# Side-chain changes in a nanobody against a phage tail assembly protein

The target is a phage tail assembly protein, or possibly one domain of it: MAITAEAPRGGLVEELGGISYTFVLRIKEIERFEDKHRGVFEFWDSFFERSSKPTSTEIKDLLALGLVGGGLKDQEADAIIEDCSPADYLRLYQIAQAVLGIAFMPDAFASEPKKKVTRKSKQGLKSVK

The starting nanobody, numbered sequentially along its chain, is: QVQLQESGGGLVQAGGSLRLSCAASGNISGIFGSGWYRQAPGKEREFVASIFSGDSTYYADSVKGRFTISRDNAKNTVYLQMNSLKPEDTAVYYCAVVTVRRGPVFIFEKYWGQGTQVTVSS

Modelled complex:
């Protein structure tokens, strides 16, 4: 059985270390980010500035909060992000930027309406792939 | 590649109004969001307002209630209506657009116009 790859509205599914994770930032996760770091719109702009770029701590915390919004517990999310190495940083940066953009504009990233790959519902069998 | 052209700046007395326009051309199919920024002499460029493809808007505290960002998708144009202008609003106003396309995750790119001067006299 494979975990479905289809992202929820406002969310993003991406792989880290060959494992697919769901990232979602809702208002609660955004508020937690802002409590520790800078305002979320200033943070969004920082991806495009030459100075005041996102820090590694901000990127990691945003991603961990995204994993929590996607259903993981705080400790699970932290463990996943802490297991990443500097070699992963560019990908982490890209995922962080994307999950934040999607949170601002979920409909801009909505998948085209397409038939979900499902088995009978209670088969309770989810689509594979 | 996106090209942006601002217009509508000028000289206005305090309390007056101006409407800025930003027309986008080129490869505009991937526009994710648009915004206005401003830079007064000797200061860093600062955020003013943004509008995203779903019409969500966000404003700097200093302009809330006085400025309104909007867009006309048929003309690929974003507007900034500036009311109750103050001398502190004097700046060059820049339009910016962020595009998005598929990449390893998504690729976001930001493009800037050349700016339009707004001068508010007392």
């Amino acid at each position: 059985m494979a975990i479905t790859a289809e992202a929820p509205r406002g969310g993003l599914v991406e792989e880290l270390g060959g494992i697919s994770y769901t990232f979602v930032l809702r208002i609660k996760e955004i508020e937690r980010f802002e409590d520790k770091h800078r305002g979320v719109f200033e943070f969004w702009d920082s991806f495009f500035e030459r100075s005041s770029k996102p820090t590694s701590t901000e990127i990691k915390d945003l991603l961990a909060l995204g994993l929590v919004g996607g259903g993981l517990k705080d400790q699970e999310a932290d463990a996943i992000i802490e297991d990443c190495s500097p070699a992963d940083y560019l990908r982490l940066y890209q995922i962080a930027q994307a999950v934040l953009g999607i949170a601002f504009m979920p409909d801009a990233f909505a998948s085209e309406p397409k038939k979900k790959v499902t088995r009978k519902s209670k088969q309770g069998l989810k689509s594979v792939k | 590649q996106v090209q942006l052209q601002e217009s509508g700046g000028g000289l206005v007395q305090a309390g007056g109004s101006l409407r800025l326009s930003c027309a986008a051309s080129g490869n505009i199919s991937g526009i994710f969001g648009s915004g206005w920024y401003r830079q007064a002499p000797g200061k860093e460029r600062e955020f003013v307002a943004s509008i995203f493809s779903g019409d969500s808007t966000y404003y700097a505290d200093s302009v809330k209630g006085r400025f309104t960002i909007s867009r006309d998708n048929a003309k690929n144009t974003v507007y900034l209506q500036m009311n109750s202008l103050k001398p502190e609003d004097t700046a060059v106003y820049y339009c910016a657009v962020v595009t998005v396309r598929r990449g390893p995750v998504f690729i976001f790119e930001k493009y800037w116009g050349q700016g339009t001067q707004v001068t508010v006299s007392s």

All structures and effects on binding described here come from computation rather than experiment.

## Tyr58Asn + Val105Ile + Phe106Pro

Changing CDR2 and CDR3 with Tyr58Asn + Val105Ile + Phe106Pro lowers predicted affinity, so the starting design remains the running best. The nanobody binds in a different pose. Asn58 trades the tyrosine's packing on target Phe41 for a hydrogen bond to the backbone of target Ala7. Ile105 and Pro106 both move onto Phe41, abandoning their predecessors' contacts with the target's Glu14, Gln94, Ile95 and Phe109.

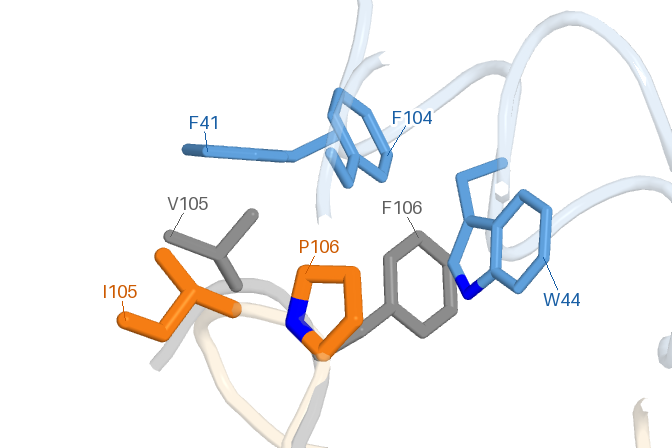
Phe106Pro and Val105Ile near target Phe41, Trp44 and Phe104, with the old binder laid onto the new pose (old side chains gray, new orange, target blue). Only one of the repeated predictions is pictured each time, with dashes for its possible hydrogen bonds; some don't hold up in repeat predictions, and the text doesn't count them.

## Phe106Leu

Phe106Leu comes out behind in the prediction. The leucine keeps target Phe109 and adds Ala98 and Ile102, but the pose shifts: binder Val105 loses target Glu14, and binder Phe108 loses target Phe109. These losses may outweigh the local gain.

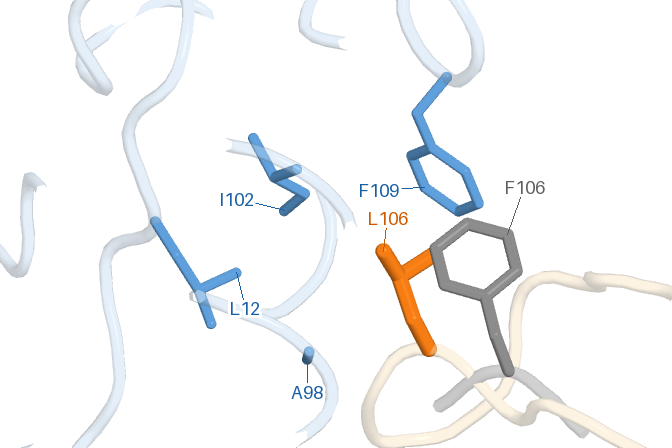
Phe106Leu with target Leu12, Ala98, Ile102 and Phe109.

## Ser56Arg + Tyr58Leu + Lys110Arg

With Ser56Arg + Tyr58Leu + Lys110Arg, the modelled interface improves, and this variant becomes the running best. In CDR2, Arg56 packs against target Phe104 and hydrogen-bonds to its backbone, where serine only grazed the surface, while Leu58 retains target Phe41. In CDR3, Arg110 extends the lysine's salt bridge with target Asp45 to Glu49 as well. A shift in pose also brings binder Phe47 and Phe52 onto Phe41. No one change can be credited.

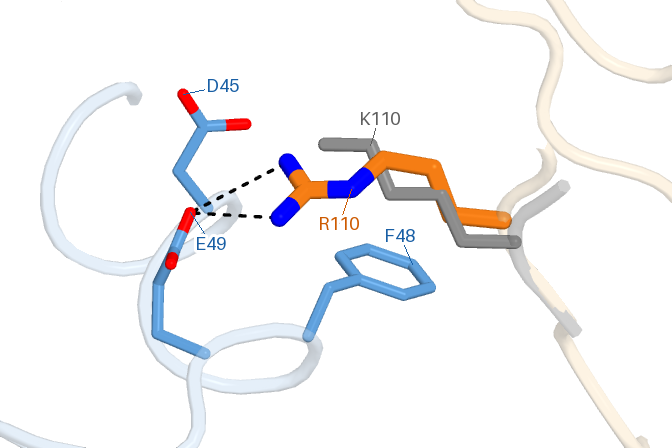
Lys110Arg with target Asp45, Phe48 and Glu49.

## Ser50Val + Phe52Pro + Phe106Met

The variant Ser50Val + Phe52Pro + Phe106Met underperforms in silico. Val50 gains packing on target Phe41, and Met106 reaches target Ala98 and Ile102. Pro52, however, gives up the aromatic ring's hold on the target's Phe41, Phe104 and Met105, and binder Arg56 loses its backbone hydrogen bond. The weakened CDR2 contact is a plausible cause.

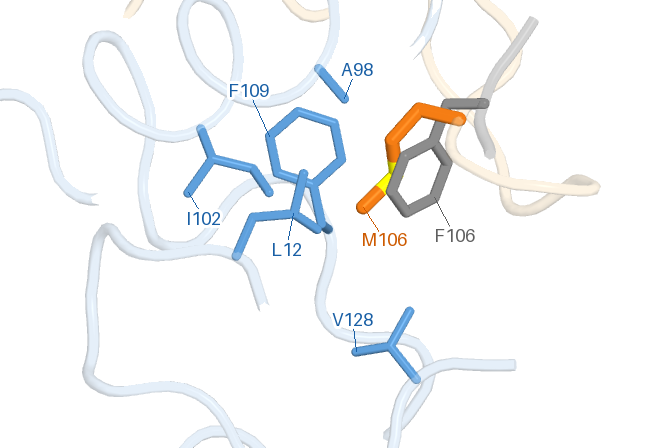
Phe106Met with target Leu12, Ala98, Ile102, Phe109 and Val128.

## Arg56Lys + Val100Gly + Arg110Ser

Arg56Lys + Val100Gly + Arg110Ser is predicted to impair binding severely, and no reliable pose emerges. The changes remove the arginine that bonded to target Phe104, the valine resting on target Phe109 and the charge paired with target Asp45 and Glu49.

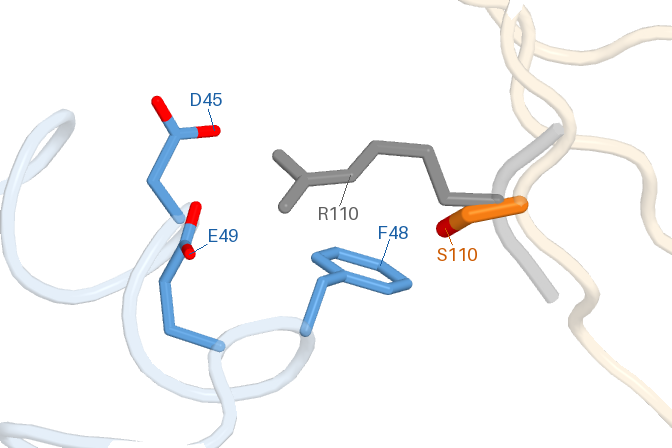
Arg110Ser laid onto the earlier pose, with target Asp45, Phe48 and Glu49.

## Arg110Val

Predicted affinity is far lower with Arg110Val alone, again without a trustworthy pose. Valine is short and uncharged, so it cannot pair with the target's Asp45 and Glu49, which suggests that this site needs a long, positive side chain.

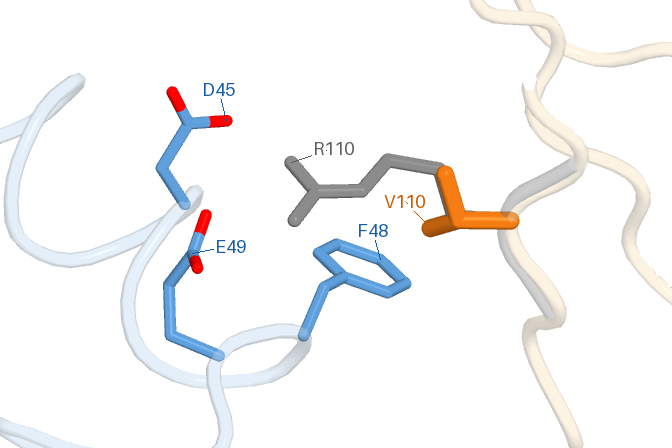
Arg110Val laid onto the earlier pose, with target Asp45, Phe48 and Glu49.

## Gly54Asn

Gly54Asn outperforms the running best in silico and replaces it. Glycine made no lasting contact from this CDR2 position, whereas asparagine lies against target Met105. The gain probably comes from covering more of that hydrophobic side chain.

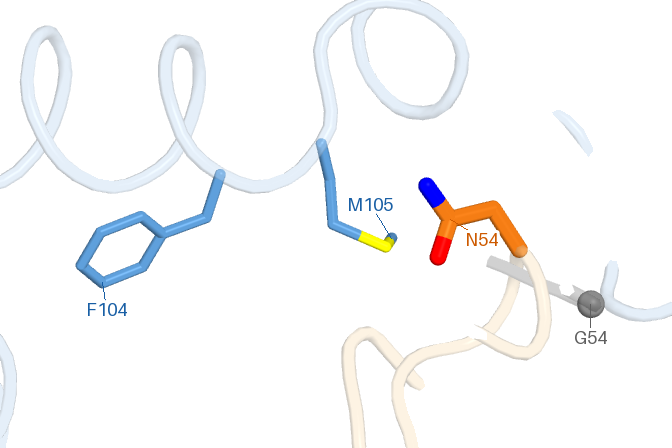
Gly54Asn with target Phe104 and Met105.

## Gly33Tyr

The CDR1 change Gly33Tyr leaves predicted affinity about level and is not kept. Where glycine had no stable contact, tyrosine packs on the target's Phe41 and Trp44 and hydrogen-bonds to Trp44. Binder Val105 also gains target Leu12. The contacts do not explain the absence of a benefit.

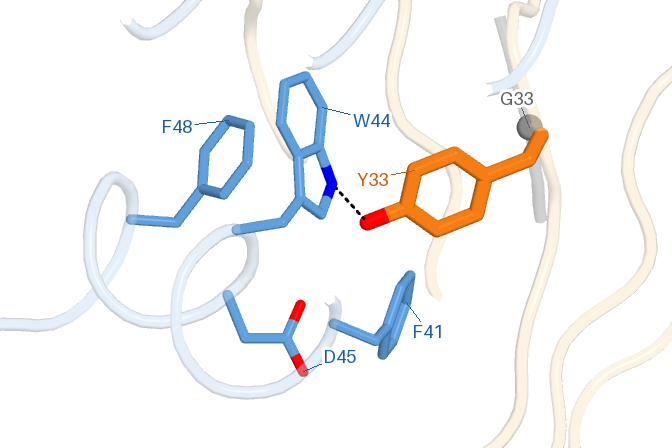
Gly33Tyr with target Phe41, Trp44, Asp45 and Phe48.

## Phe32Asn + Phe52Leu + Phe106Met

Under Phe32Asn + Phe52Leu + Phe106Met, the modelled interface deteriorates sharply, and the pose shifts. In CDR1, Asn32 hydrogen-bonds to the backbone of target Ala108 but loses the ring's contacts with target Trp44, Gly101 and Phe109. Leu52 keeps only target Phe104, while Met106 adds target Ala98. Smaller side chains at 32 and 52 probably cover this hydrophobic surface too thinly.

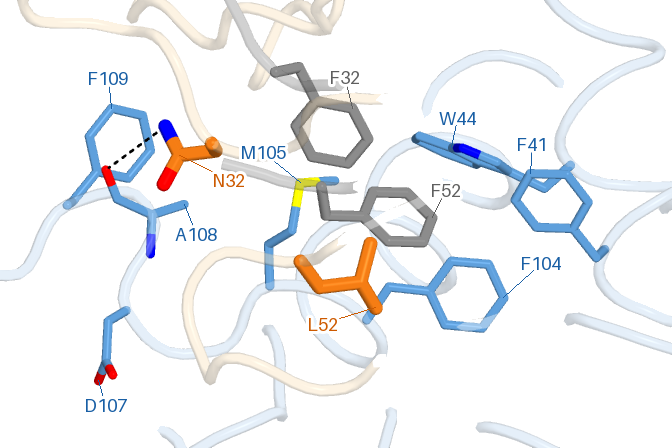
Phe32Asn and Phe52Leu with target Phe41, Trp44, Phe104, Met105, Asp107, Ala108 and Phe109.

## Arg110Phe

Arg110Phe falls far behind in the prediction and yields no dependable pose. In the running best, the arginine packs on target Phe48, hydrogen-bonds to its backbone and forms a salt bridge with target Glu49. A phenyl ring could offer only the packing, so bulk appears insufficient.

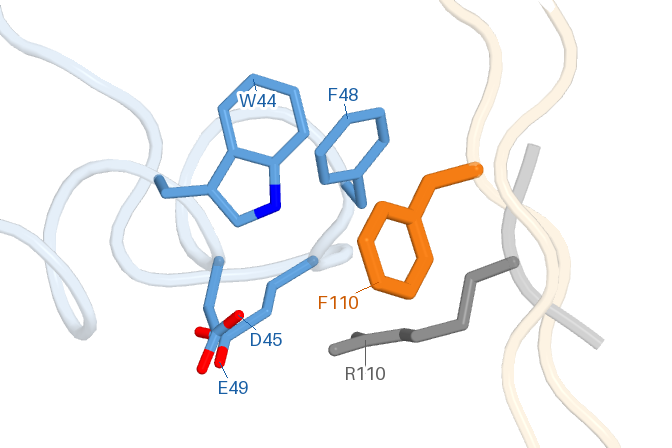
Arg110Phe with target Trp44, Asp45, Phe48 and Glu49.

## Phe52Leu + Ser53Tyr + Leu58Gly

Predicted affinity drops steeply with the CDR2 changes Phe52Leu + Ser53Tyr + Leu58Gly, and the complex cannot be modelled with confidence. Both Phe52 and Leu58 had packed on target Phe41, so shrinking them may uncover it. Tyr53 could also crowd target Met105, which the small serine touched.

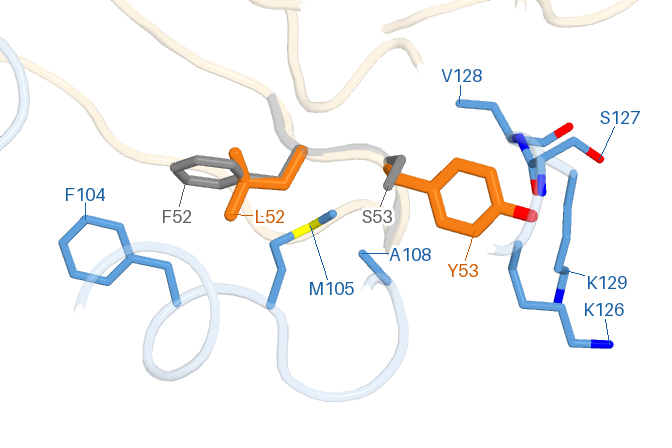
Ser53Tyr and Phe52Leu laid onto the earlier pose, with target Phe104, Met105, Ala108 and Lys126 through Lys129.

## Ser53Lys

Ser53Lys makes essentially no difference in the prediction and is not carried forward. Lysine touches target Met105 as serine did, and its charge finds no partner. The position evidently tolerates a long, flexible side chain.

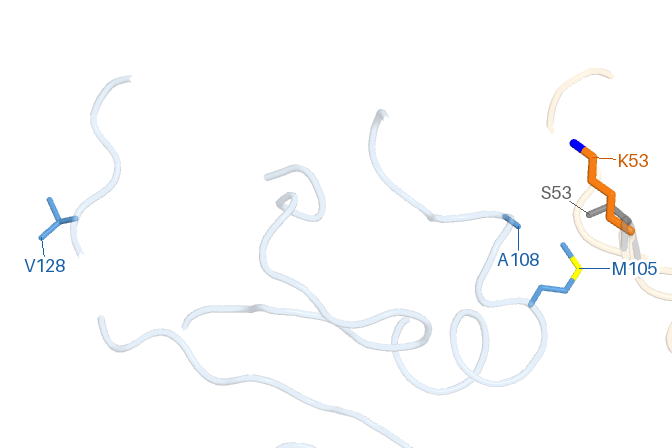
Ser53Lys with target Met105, Ala108 and Val128.

## Arg110Asn

Arg110Asn underperforms by a wide margin in silico. Asparagine still packs on target Phe48, but both the backbone hydrogen bond and the salt bridge to target Glu49 disappear. Polarity without reach or charge seems not to suffice.

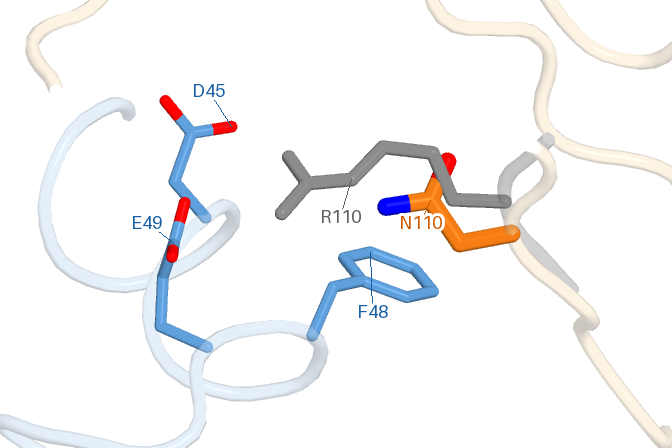
Arg110Asn with target Asp45, Phe48 and Glu49.

## Phe106Leu + Phe108Asn + Arg110Tyr

The CDR3 changes Phe106Leu + Phe108Asn + Arg110Tyr are predicted to impair binding greatly, leaving no credible pose. Binder Phe108 had sat among the target's Trp44, Phe48, Gln97, Ala98 and Phe109, a largely nonpolar site that should suit asparagine poorly. Losing Arg110 could, however, explain the result by itself.

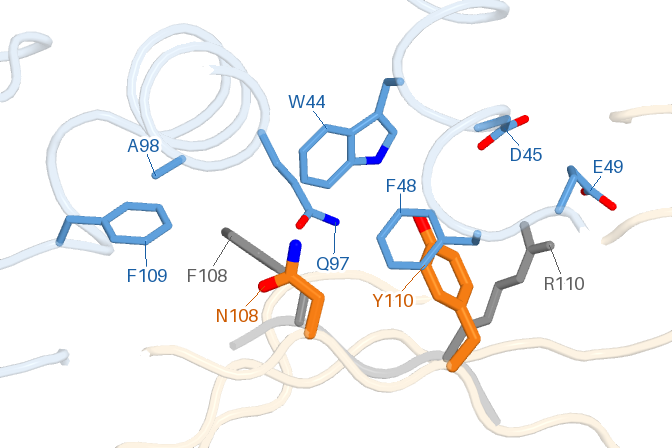
Arg110Tyr and Phe108Asn laid onto the earlier pose, with target Trp44, Asp45, Phe48, Glu49, Gln97, Ala98 and Phe109.

## Gly33Tyr + Val105Ile + Phe106Leu

Gly33Tyr + Val105Ile + Phe106Leu comes out ahead in the prediction and becomes the running best. Tyr33 again engages target Phe41 and Trp44. Ile105 keeps the valine's contacts and adds target Leu12 and Ala98, while Leu106 spans target Ala98, Ile102 and Phe109, although binder Phe108 loses Ala98 and Phe109. Gly33Tyr alone was neutral and Phe106Leu unfavorable in an earlier design, so the gain may reflect Ile105 or how these residues fit together.

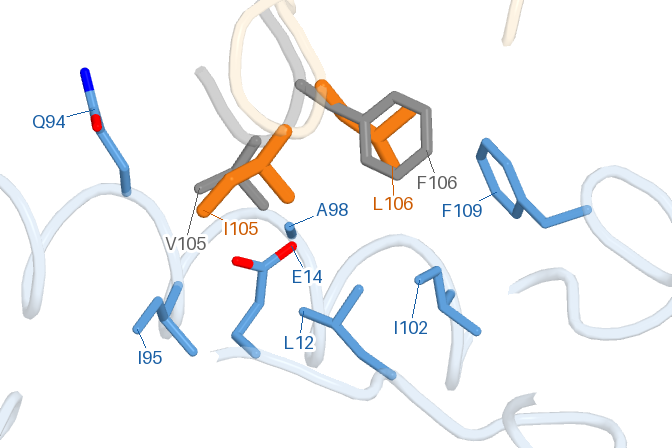
Val105Ile and Phe106Leu with target Leu12, Glu14, Gln94, Ile95, Ala98, Ile102 and Phe109.

## Tyr33Arg + Leu58Asp + Glu109Trp

The modelled interface deteriorates markedly with Tyr33Arg + Leu58Asp + Glu109Trp. Arg33 exchanges aromatic packing for a salt bridge to target Asp45, and Asp58 sets a charge against target Phe41, which binder Phe47 no longer touches. Binder Ile105 loses target Leu12 and Ala98. Trp109, like the glutamate, only brushes target Phe48. Charged groups probably suit the surface around Phe41 poorly.

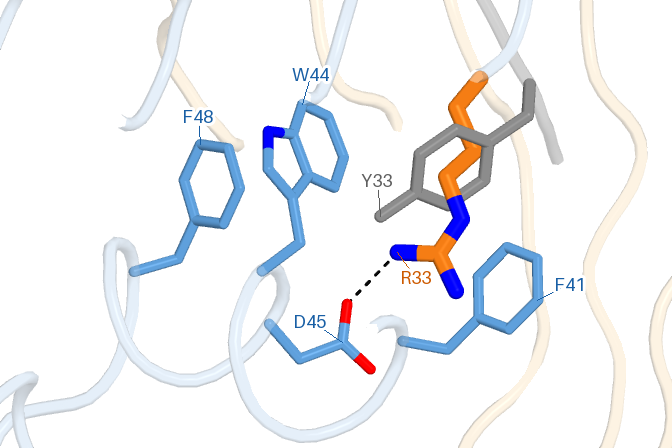
Tyr33Arg with target Phe41, Trp44, Asp45 and Phe48.

## Phe32Asn + Ile105Glu + Glu109Ile

Phe32Asn + Ile105Glu + Glu109Ile gives much lower predicted affinity. Asn32 again loses the target's Trp44, Gly101 and Phe109. Glu105 forms a salt bridge with target Arg91 but surrenders all of the isoleucine's packing, and Ile109 remains peripheral. Binder Tyr33 and Arg110 also lose hydrogen bonds. The new ion pairing apparently cannot repay these losses.

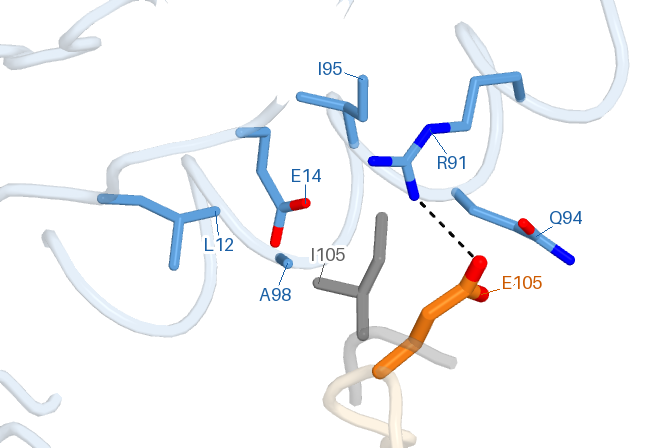
Ile105Glu with target Leu12, Glu14, Arg91, Gln94, Ile95 and Ala98.

## Leu58Tyr + Leu106Pro + Arg110Lys

Leu58Tyr + Leu106Pro + Arg110Lys ends up far behind in the prediction. Tyr58 adds target Phe104, but Pro106 loses target Ile102, and binder Tyr33 loses its hydrogen bond to target Trp44. Lys110 pairs with both target Asp45 and Glu49 yet lacks the bond to the Phe48 backbone. These modest differences hardly explain so large a decline, though proline may also constrain CDR3 unfavorably.

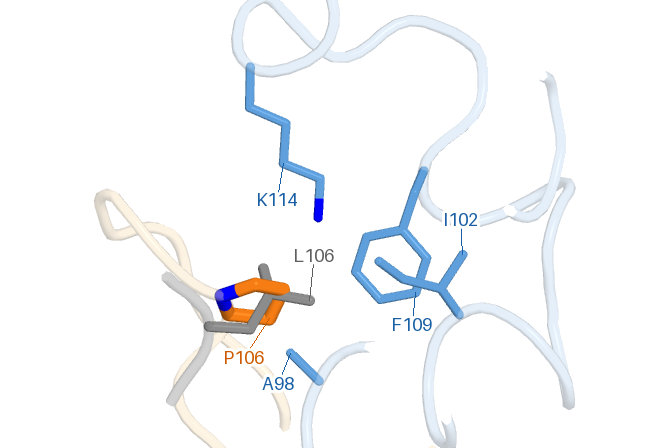
Leu106Pro with target Ala98, Ile102, Phe109 and Lys114.

## The resulting design and the target's preferences

The best design overall carries Gly33Tyr + Gly54Asn + Ser56Arg + Tyr58Leu + Val105Ile + Phe106Leu + Lys110Arg. It far outperforms the starting nanobody in silico, and its interface is modelled with confidence.

Its sequence is: QVQLQESGGGLVQAGGSLRLSCAASGNISGIFYSGWYRQAPGKEREFVASIFSNDRTLYADSVKGRFTISRDNAKNTVYLQMNSLKPEDTAVYYCAVVTVRRGPILIFERYWGQGTQVTVSS

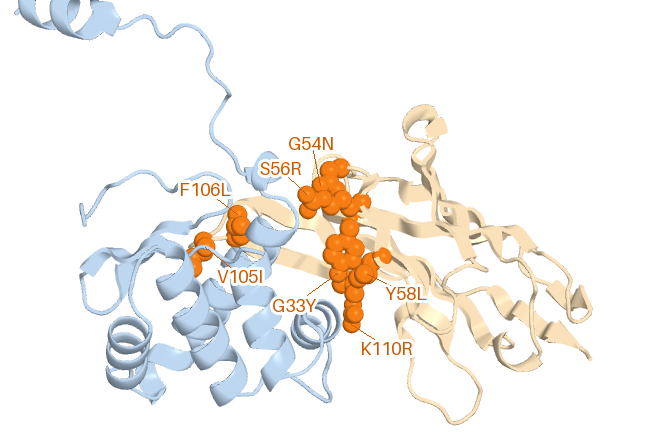
The final complex, with the target pale blue, the binder pale orange and side chains that differ from the start as orange spheres.

The predictions favor broad hydrophobic coverage of the target's helical surface around Phe41, Trp44, Phe48, Phe104 and Phe109. On the binder, this means aromatic rings at 32, 52 and 108, Leu58 against target Phe41, and Ile105 with Leu106 over the stretch from target Gln94 to Ile102. Binder Tyr33 fits alongside them, though it brings no gain alone. Most of these preferences rest on combined changes.

The clearest polar preference is for arginine at binder position 110, beside target Phe48 and Glu49, where every uncharged replacement tried is predicted to be very costly. Binder Asn54 helps at target Met105, while Arg56 and the unchanged framework Tyr37 hydrogen-bond to target Phe104 and Asp45, respectively. The predictions argue against variants that remove the charge at 110, shrink the rings at 32 or 52, put proline at 52 or 106, or trade hydrophobic packing for charge at 33, 58 or 105, even when a new salt bridge forms.